Designing an antibody Fv against a DUF2314 domain-containing protein from Hyphomicrobiales

Target sequence: MSLRHAGAVLALGLCLTGTPAQADNIVKAPQNDRELAVAAGKAQASLSEFLKTAIPPAPGTGGHAVKVPLRQGGVTEWVWINGLTLKGADTVAGSLGNTPAIVKGFTPGQTIEVKRSEIVDWIYEKNGRMAGGYSVCVLIGRQKGAAGIAELKAAGFACD

Starting Fv, with VH and VL each numbered sequentially: VH: EVQLVESGGGLVQPGGSLRLSCAASGFGIFFMYIHWVRQSPGKGLEWVARIEGYDDDTRYADSVKGRFTISADTSKNTAYLQMNSLRAEDTAIYYCSRSYGNPGEPLDYWGQGTLVTVSS VL: DIQMTQSPILLSASVGDRVTITCRASQDIGNLLAWYQQRTNGSPRLLIYSASRLHSGVPSRFSGSRSGTDFTLTISSLQPEDIADYYCQQIFDDRWTFGAGTKVEIK

The predicted pose of the binder on its target:
């Protein structure tokens, strides 16, 4: 049994190692979790700058993704999508990278459209250093403690 | 600058063993998948194995399962491929590559490759 | 296993020509396909991901598209530096399967 499909991957819920396949991988909504709400606020404050860097990808950058809600029957599951495009002024589209763990009827490679206001995180790499991923700092800190935070800071994340 | 440098290739007899190294620089492997991909003249590119630096989760192609072991040492920012019970069909250039540690991410950087020759 | 059937095996074209390479997946993989270029004596280089997204630094004459399980790499105006082998790869599952490759040469 792979820990990649367990909560660890979704607890990273995140840019690089998240998969949605685990039974306990419902990511708490930012409004239900103070630290995740702060992270979402940081992501929203800089989202326009991120999108200019992501679409089209600026030189020396890669790995652009946004964290978005999938809603079904009163359940929300937060997933990362990549391959980002703009659909008008307020909508971002991307590709789902994996099968969600909780919500059903979504398949890998499917296009997901989301309003900008519902994006709770973004991430990319610039010249070997990671940027964004504010929820990653929260979730890794909870799962891996100070050692995980040290690895994140070494990779370029601004973890407070 | 992001770089991957393979080493450890060489000539080895069938049934022998060899360990390849993939030294990463300019990024940390903790959040990446590190992949081995090989290329032989008759078969093109063949994915071999990958490891997730975060939790050491591994996956293998069926052709190497049970014979090859991928590992990572995040303190040295280096991945390894231990190849045992080598066969003539394992003769190839072995590339190290990376992807972001999510499903559905491409191989965005590649090393220059290291040649493994399995011959009597 | 997902198989990736790539065609043609060899493509000869003139500078300035529009070149099309196709790749068919044996099952639905959504948009989860990448294209790579490998020049003689070089390592593979990422061109396209998510079927149609251009990787950073790749010239805009390259494009990718999808129709169901059929994927296409297009070079709108072939340049001498585009002489290379081209590979598709499914990035849908943990098998990361490549197509057999297409050699592009200039006449």
């Amino acid at each position: 049994m792979s820990l990649r499909h367990a909560g660890a991957v979704l607890a990273l819920g995140l840019c690089l190692t998240g998969t949605p396949a685990q039974a306990d991988n419902i990511v708490k909504a930012p409004q239900n979790d103070r630290e995740l709400a702060v992270a979402a606020g940081k992501a929203q404050a800089s989202l326009s700058e991120f999108l200019k860097t992501a679409i089209p990808p600026a030189p020396g950058t890669g790995g652009h993704a946004v964290k978005v809600p999938l809603r079904q029957g009163g359940v929300t599951e937060w997933v990362w999508i990549n391959g980002l495009t703009l659909k008008g002024a307020d909508t971002v589209a991307g590709s789902l990278g994996n099968t969600p763990a909780i919500v059903k009827g979504f398949t890998p490679g499917q296009t997901i459209e989301v309003k900008r206001s519902e994006i709770v995180d973004w991430i990319y790499e610039k010249n070997g250093r990671m940027a964004g991923g504010y929820s990653v700092c929260v979730l890794i800190g909870r799962q891996k403690g100070a050692a995980g935070i040290a690895e994140l800071k070494a990779a370029g994340f601004a973890c407070d | 600058e992001v770089q991957l440098v393979e080493s450890g290739g060489g000539l080895v007899q069938p049934g022998g063993s060899l360990r390849l190294s993939c030294a990463a620089s300019g990024f940390g492997i903790f959040f990446m998948y590190i992949h081995w991909v090989r290329q032989s003249p008759g078969k093109g590119l063949e994915w071999v194995a990958r490891i997730e630096g975060y939790d050491d989760d591994t996956r293998y192609a069926d052709s190497v399962k049970g014979r090859f072991t991928i590992s990572a040492d995040t303190s040295k920012n280096t991945a390894y491929l231990q190849m045992n019970s080598l066969r003539a069909e394992d003769t190839a250039i072995y590339y190290c590559s990376r992807s972001y540690g999510n499903p559905g991410e491409p191989l965005d950087y590649w090393g220059q490759g290291t040649l493994v020759t399995v011959s009597s | 296993d997902i198989q990736m059937t790539q065609s043609p095996i060899l493509l000869s074209a003139s500078v300035g020509d529009r070149v099309t390479i196709t790749c068919r997946a044996s099952q639905d993989i959504g948009n989860l396909l990448a294209w790579y270029q490998q020049r003689t004596n070089g390592s593979p280089r990422l061109l396209i991901y998510s079927a149609s997204r251009l990787h950073s630094g790749v010239p805009s004459r390259f494009s990718g598209s999808r129709s169901g399980t059929d994927f296409t790499l297009t070079i709108s105006s072939l340049q001498p530096e585009d002489i290379a082998d081209y590979y598709c790869q499914q990035i849908f599952d943990d098998r990361w399967t490549f197509g057999a490759g297409t050699k592009v040469e200039i006449k």

All structures and binding outcomes here are computed predictions, with no experimental measurements behind them.

1. Q: VH G104, in CDR-H3, only grazes target N82 and G97. Relative to the starting design, would G104L be expected to raise or lower binding? A: Raise it greatly, most likely, and this becomes the parent sequence. The L104 backbone hydrogen-bonds to target N98, and the pose shifts. VH F31 trades target L152 and A155 for I123 and M130, VH F30 picks up L152, and VH E52 loses its salt bridge to target R4. Leucine is less flexible than glycine, so it may help by steadying the loop in a useful shape.

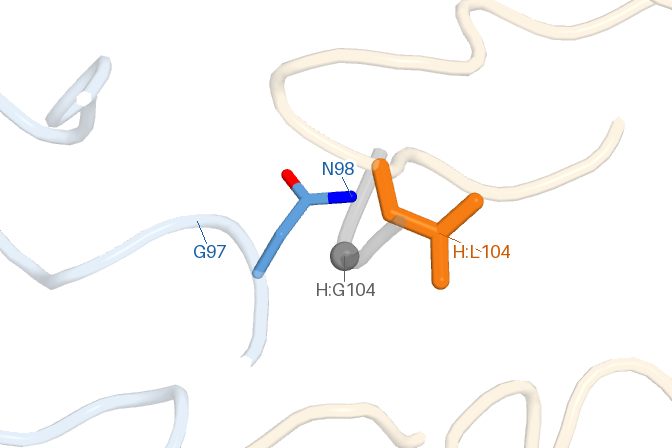
VH G104L near target G97 and N98, with the old side chain gray, the new one orange and target residues blue. In every panel, a dashed line is a polar contact in that particular model; some don't hold up in repeat predictions, and the text doesn't count them.

2. Q: VH Y33, in CDR-H1, brushes target P20 and A21, while VH Y100, in CDR-H3, lies against target G63 and E125 and hydrogen-bonds to the latter. Is Y33F+Y100P a stronger binder, a weaker binder, or no change? A: A much weaker binder, by prediction. Neither new residue keeps a steady contact, and the shifted pose loses hydrogen bonds to target N98 and G109. Proline cannot donate a hydrogen bond and restricts the backbone, making it the likelier cause, though the replacements are not tested separately.

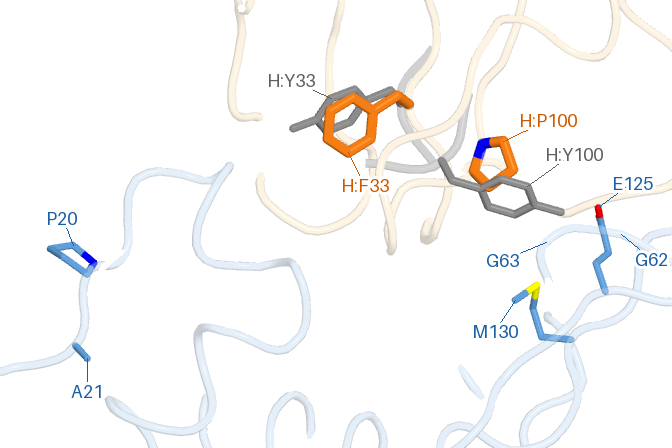
VH Y33F+Y100P with target P20, A21, G63 and E125.

3. Q: In CDR-H3, VH N102 rests on target W80, and the VH L104 backbone bonds to target N98. After N102L+L104H, how well does the Fv bind? A: Probably far less well than before. L102 still meets W80, while H104 contacts target G97 and P108 and hydrogen-bonds to the G97 backbone. The pose moves, taking VH P103 off target A65 and W80 and breaking the VH G101 bond to N98. The loop may sit less favorably, but this round cannot assign that to either replacement.

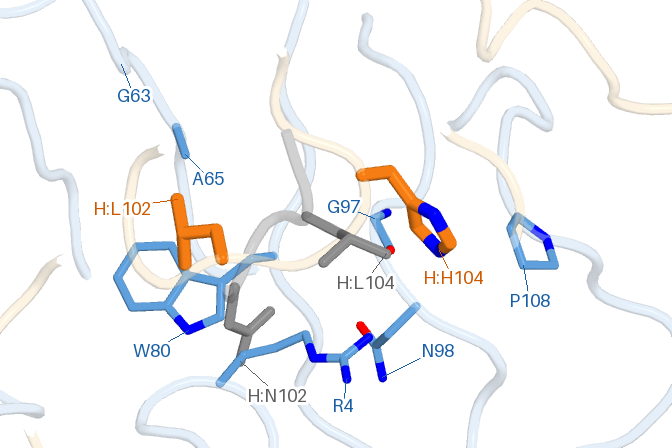
VH N102L+L104H with target W80, G97, N98 and P108.

4. Q: VL L32, in CDR-L1, sits against target P108. Would L32F be expected to raise or lower binding? A: Lower it sharply, most likely. F32 lies on target G109 instead, and the Fv shifts, losing both CDR-H3 backbone bonds to target N98 and the VL N31 bond to the G109 backbone. The rigid ring may be too bulky to fit against this target loop without displacing its neighbors.

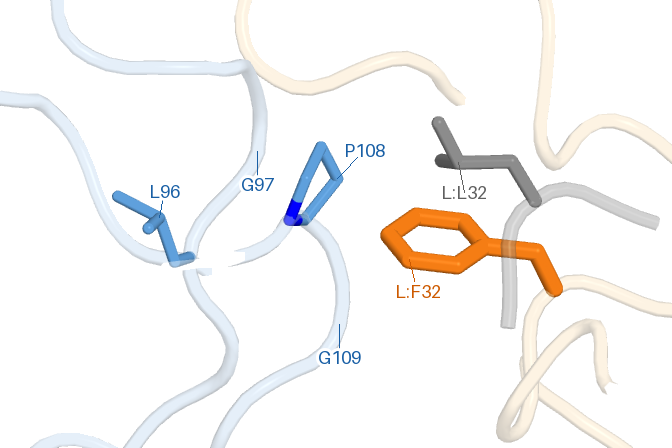
VL L32F with target L96, G97, P108 and G109.

5. Q: VH Y100 contacts target G63 and hydrogen-bonds to E125, and VH N102 touches target W80. Where does Y100H+N102L belong: stronger binder, weaker binder, or no change? A: Stronger binder, as modelled, and both replacements join G104L in the parent sequence. H100 preserves the tyrosine's contacts, while L102 reaches target L3 and R4 as well as W80. As the pose adjusts, VH F31 regains target L152, although two backbone bonds to target N98 go. Broader nonpolar packing with the E125 bond intact may explain the gain, which belongs to the pair. Since N102L also appears in round 3, suspicion there now leans toward L104H.

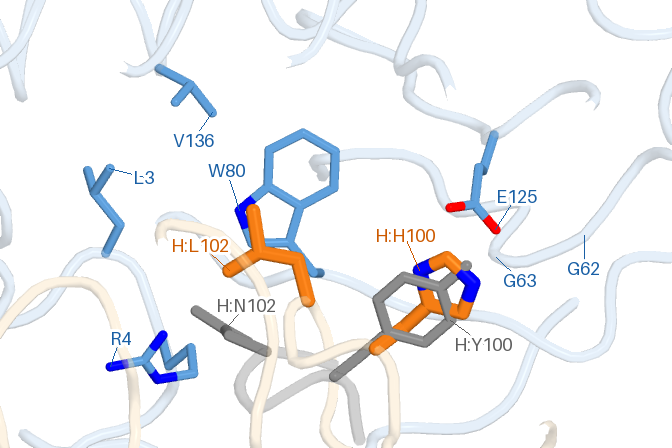
VH Y100H+N102L with target L3, R4, G63, W80 and E125.

6. Q: VH D55, in CDR-H2, makes only glancing contact with target S2. After D55E, how well does the Fv bind? A: Probably about as well as before, so the parent sequence stays. The longer side chain hydrogen-bonds to target Q143, while VL R53 loses its bond to the target L84 backbone. The two changes may cancel, or each bond may be worth little in competition with water.

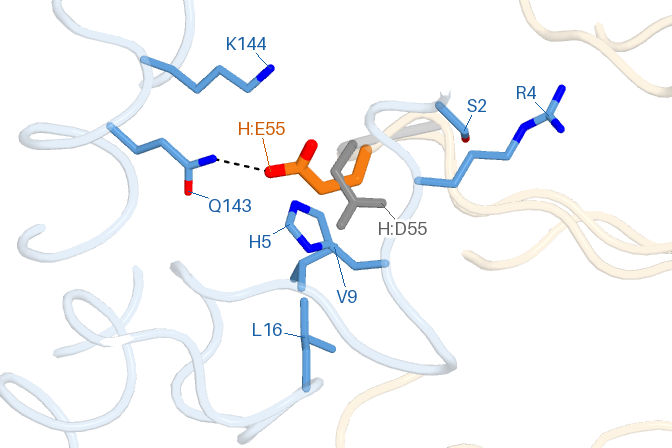
VH D55E with target S2, R4, Q143 and K144.

7. Q: VH L102 nestles against target L3, R4 and W80. Relative to the parent sequence, would L102E be expected to raise or lower binding? A: Lower it by a wide margin, most likely. E102 only skims target W80 and N98 and forms no salt bridge with R4. This patch appears to reward nonpolar contact, and a carboxylate is costly to strip of water when it finds no partner.

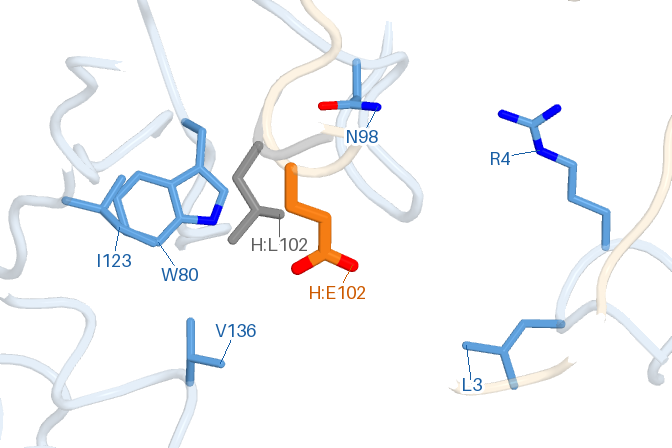
VH L102E with target L3, R4, W80 and N98.

8. Q: VH E52, in CDR-H2, now just brushes target S2. Does E52L count as a stronger binder, a weaker binder, or no change? A: No change is predicted, and the replacement is not kept. L52 finds no lasting partner, and VH F31 loses its contact with target M130. With its salt bridge gone since round 1, position 52 seems to contribute little, whether charged or nonpolar.

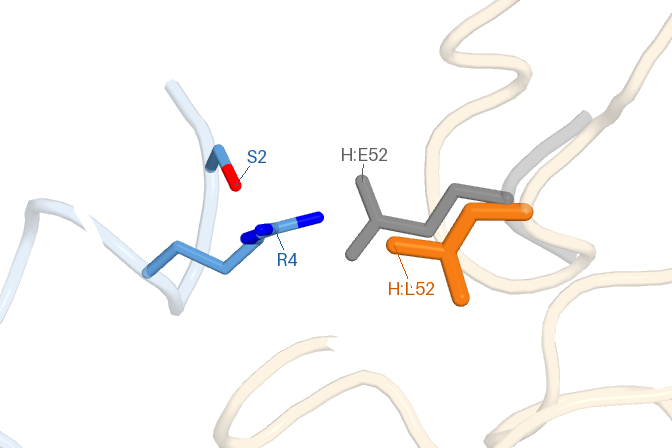
VH E52L with target S2 and R4.

9. Q: VH E52 lightly touches target S2, and VH E105, in CDR-H3, hydrogen-bonds to target N82. How well does the Fv bind after E52R+E105D? A: Probably much as before, and the parent sequence stands. R52 has no stable contact, and the shorter D105 only grazes target G63 and N82. The shifted pose brings VH M32 onto target E125 and VH P103 onto target A65, while VH F31 and Y54 lose some contacts. Gains may offset losses, and the N82 bond looks dispensable in this setting.

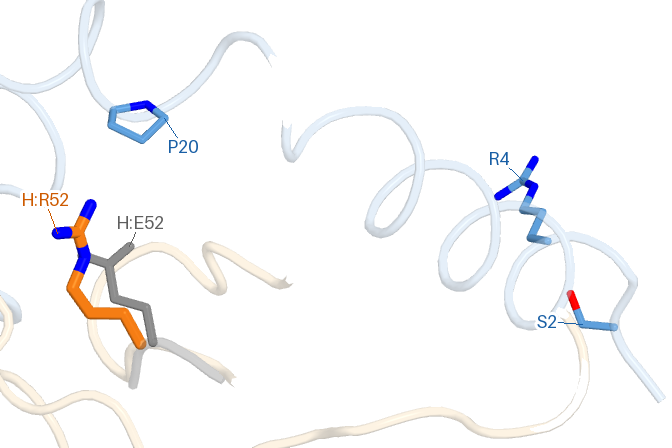
VH E52R with target S2, R4 and P20.

10. Q: VH F31, in CDR-H1, is surrounded by target L3, I123, M130, V136, L152 and F157. Would F31K be expected to raise or lower binding? A: Lower it severely, most likely. K31 keeps only a faint touch on L152, the pose moves, and VH L102 comes off target L3. These target side chains form a hydrophobic pocket, which probably suits a phenyl ring and offers nothing to compensate a buried charge.

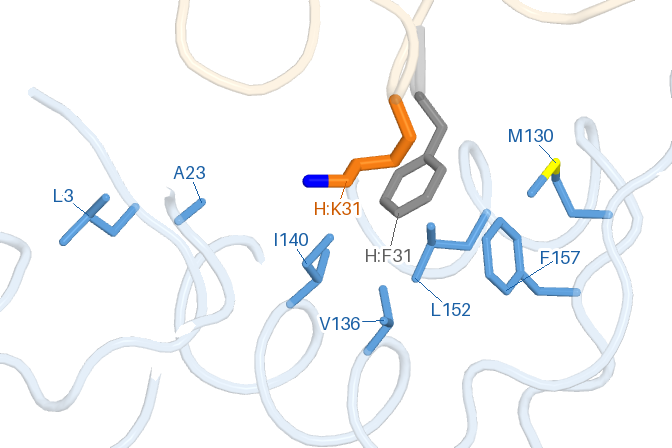
VH F31K with target L3, M130, V136, L152 and F157.

11. Q: VH R59, in CDR-H2, has no consistent contact with the target. Which bin fits R59V: stronger binder, weaker binder, or no change? A: No change, by prediction, so it is not carried forward. V59 is equally unengaged, though VH E52 now rests on target S2. Charge and length probably matter little at a position outside the contact surface.

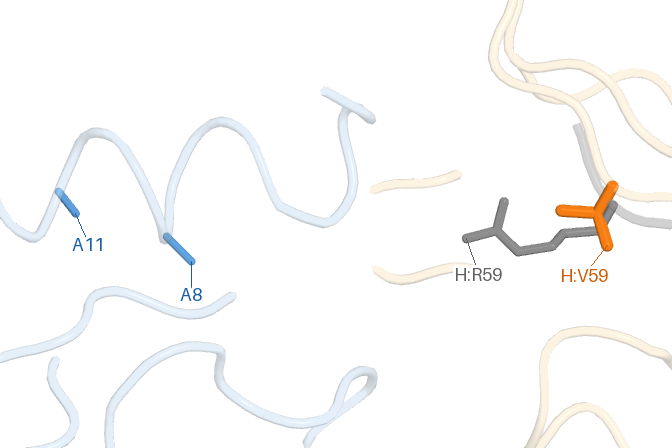
VH R59V with target A8 and A11.

12. Q: VH E52 skims target S2, while VH L102 lies against target L3, R4 and W80. After E52Q+L102G, how well does the Fv bind? A: Probably far less well. Neither new residue holds a contact, and in the altered pose VH F31 leaves target L152 and VH Y54 loses its bond to target Q143. Position 52 tolerates other replacements, whereas round 7 shows 102 to be sensitive, so removal of the leucine side chain is the likelier cause.

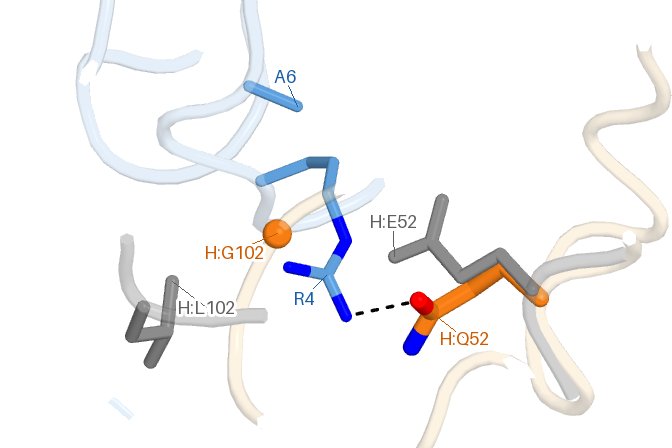
VH E52Q+L102G with target R4 and A6, the old binder overlaid on the new pose.

13. Q: Neither VH D57 nor VH R59, both in CDR-H2, steadily engages the target. Would D57N+R59V be expected to raise or lower binding? A: Neither; it would likely leave binding unchanged, and the parent sequence is retained. The new residues also stay clear of the target. Although D57 pairs with target R4 in the starting design, that salt bridge is already absent here, so its charge presumably has little left to do.

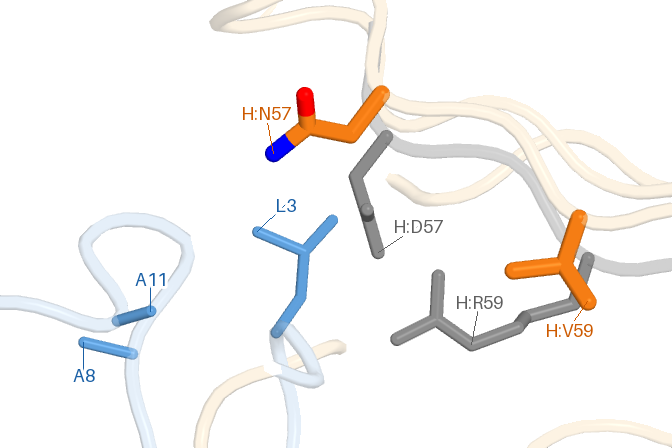
VH D57N+R59V with target L3, A8 and A11.

14. Q: VH M32, in CDR-H1, has only marginal contact with target E125 and M130. Is M32S a stronger binder, a weaker binder, or no change? A: A weaker binder, as computed. S32 makes no steady contact, and CDR-H3 resettles as the pose shifts: VH L102 leaves target L3, and VH P103 exchanges target W80 and N82 for R4 and N98. Methionine's own target contacts hardly explain the drop. Its bulk may instead support the neighboring loops.

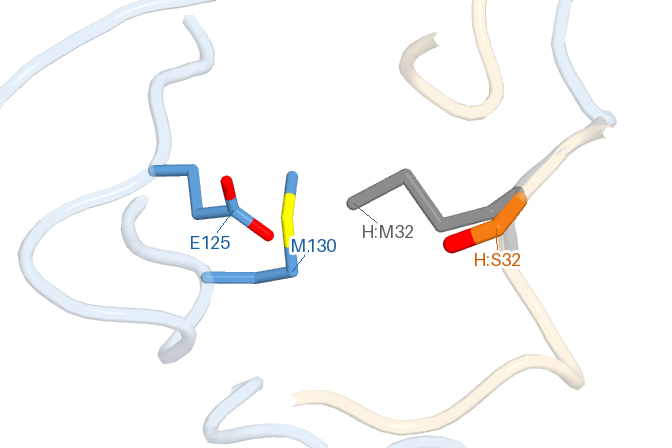
VH M32S with target E125 and M130.

15. Q: VH Y54, in CDR-H2, leans on target I140 and K144, hydrogen-bonds to Q143, and bonds through its backbone to K144. How well does the Fv bind after Y54W? A: Probably about as well as before, and tyrosine stays. W54 retains only the backbone bond to K144. The contacts do not explain why so little is lost, though round 9 also suggests that the side-chain interactions with this helix are expendable.

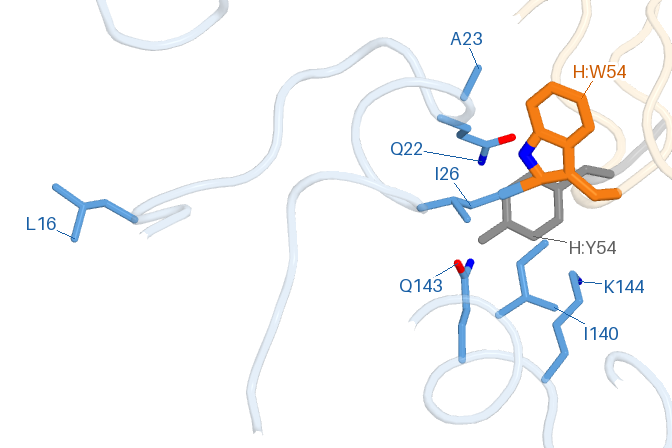
VH Y54W with target I140, Q143 and K144.

16. Q: VL R53, in CDR-L2, lies on target G83 and hydrogen-bonds to the L84 backbone. Would R53S be expected to raise or lower binding? A: Neither, most likely, so it is not adopted. S53 scarcely reaches G83, and VH F30 loses target L152, but VL N31 gains hydrogen bonds to the target G109 backbone. Those bonds may compensate, or the flexible arginine may contribute little to begin with.

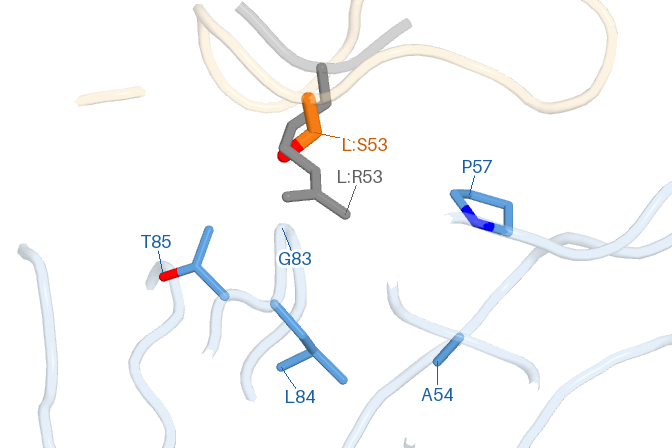
VL R53S with target G83, L84 and T85.

17. Q: VH F31 occupies the pocket lined by target L3, I123, M130, V136, L152 and F157. Where does F31Y belong: stronger binder, weaker binder, or no change? A: A much weaker binder is predicted. Y31 stays in the pocket and adds target I140, but gives up L3 and M130. VH L102 also loses L3, and VH Y54 its bond to target Q143. The added hydroxyl probably crowds the site or is buried without a partner. Together with round 10, this suggests that the pocket disfavors polar groups, even on an aromatic ring.

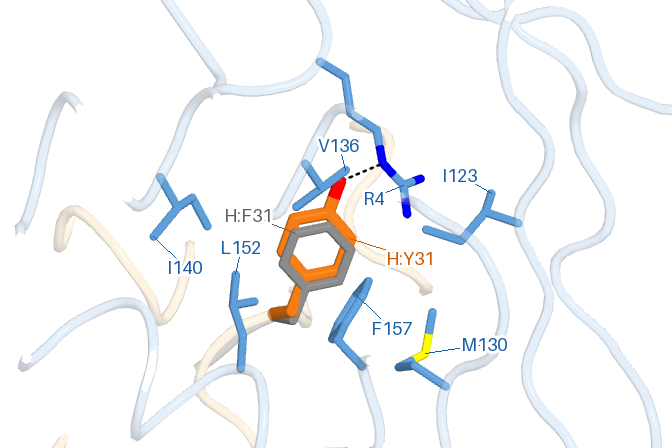
VH F31Y with target I123, M130, V136, I140, L152 and F157.

The best design overall carries VH Y100H+N102L+G104L, from rounds 1 and 5, with VL unchanged. It is predicted to bind far better than the starting design, and its interface is modelled with confidence.

Final sequence: VH: EVQLVESGGGLVQPGGSLRLSCAASGFGIFFMYIHWVRQSPGKGLEWVARIEGYDDDTRYADSVKGRFTISADTSKNTAYLQMNSLRAEDTAIYYCSRSHGLPLEPLDYWGQGTLVTVSS VL: DIQMTQSPILLSASVGDRVTITCRASQDIGNLLAWYQQRTNGSPRLLIYSASRLHSGVPSRFSGSRSGTDFTLTISSLQPEDIADYYCQQIFDDRWTFGAGTKVEIK

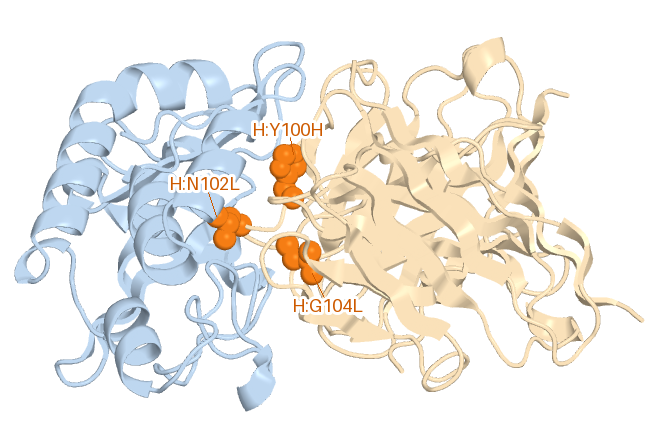
The whole final complex, with the target pale blue, the binder pale orange and the side chains that differ from the start as orange spheres.

Against this target, the predictions favor two nonpolar anchors: phenylalanine at VH 31, in the pocket around target I123, V136, L152 and F157, and leucine at VH 102, against target L3, R4 and W80. At VH 100 they favor a ring that can donate a hydrogen bond to target E125, as histidine and tyrosine both do. They also favor leucine at VH 104, methionine at VH 32 and leucine at VL 32, probably for how these seat the loops. VH R98 pairs with target E125 and VH P103 rests on the strand around target W80, but neither is varied, so their importance is untested.

The predictions are largely indifferent to the replacements tried in CDR-H2 and at VL 53 while the anchors stay intact. They argue against charge or a hydroxyl at VH 31, an acid at VH 102, a small polar residue at VH 32 and a bulky ring at VL 32. Proline at VH 100, glycine at VH 102 and histidine at VH 104 also look worth avoiding, although each appears only as part of a pair.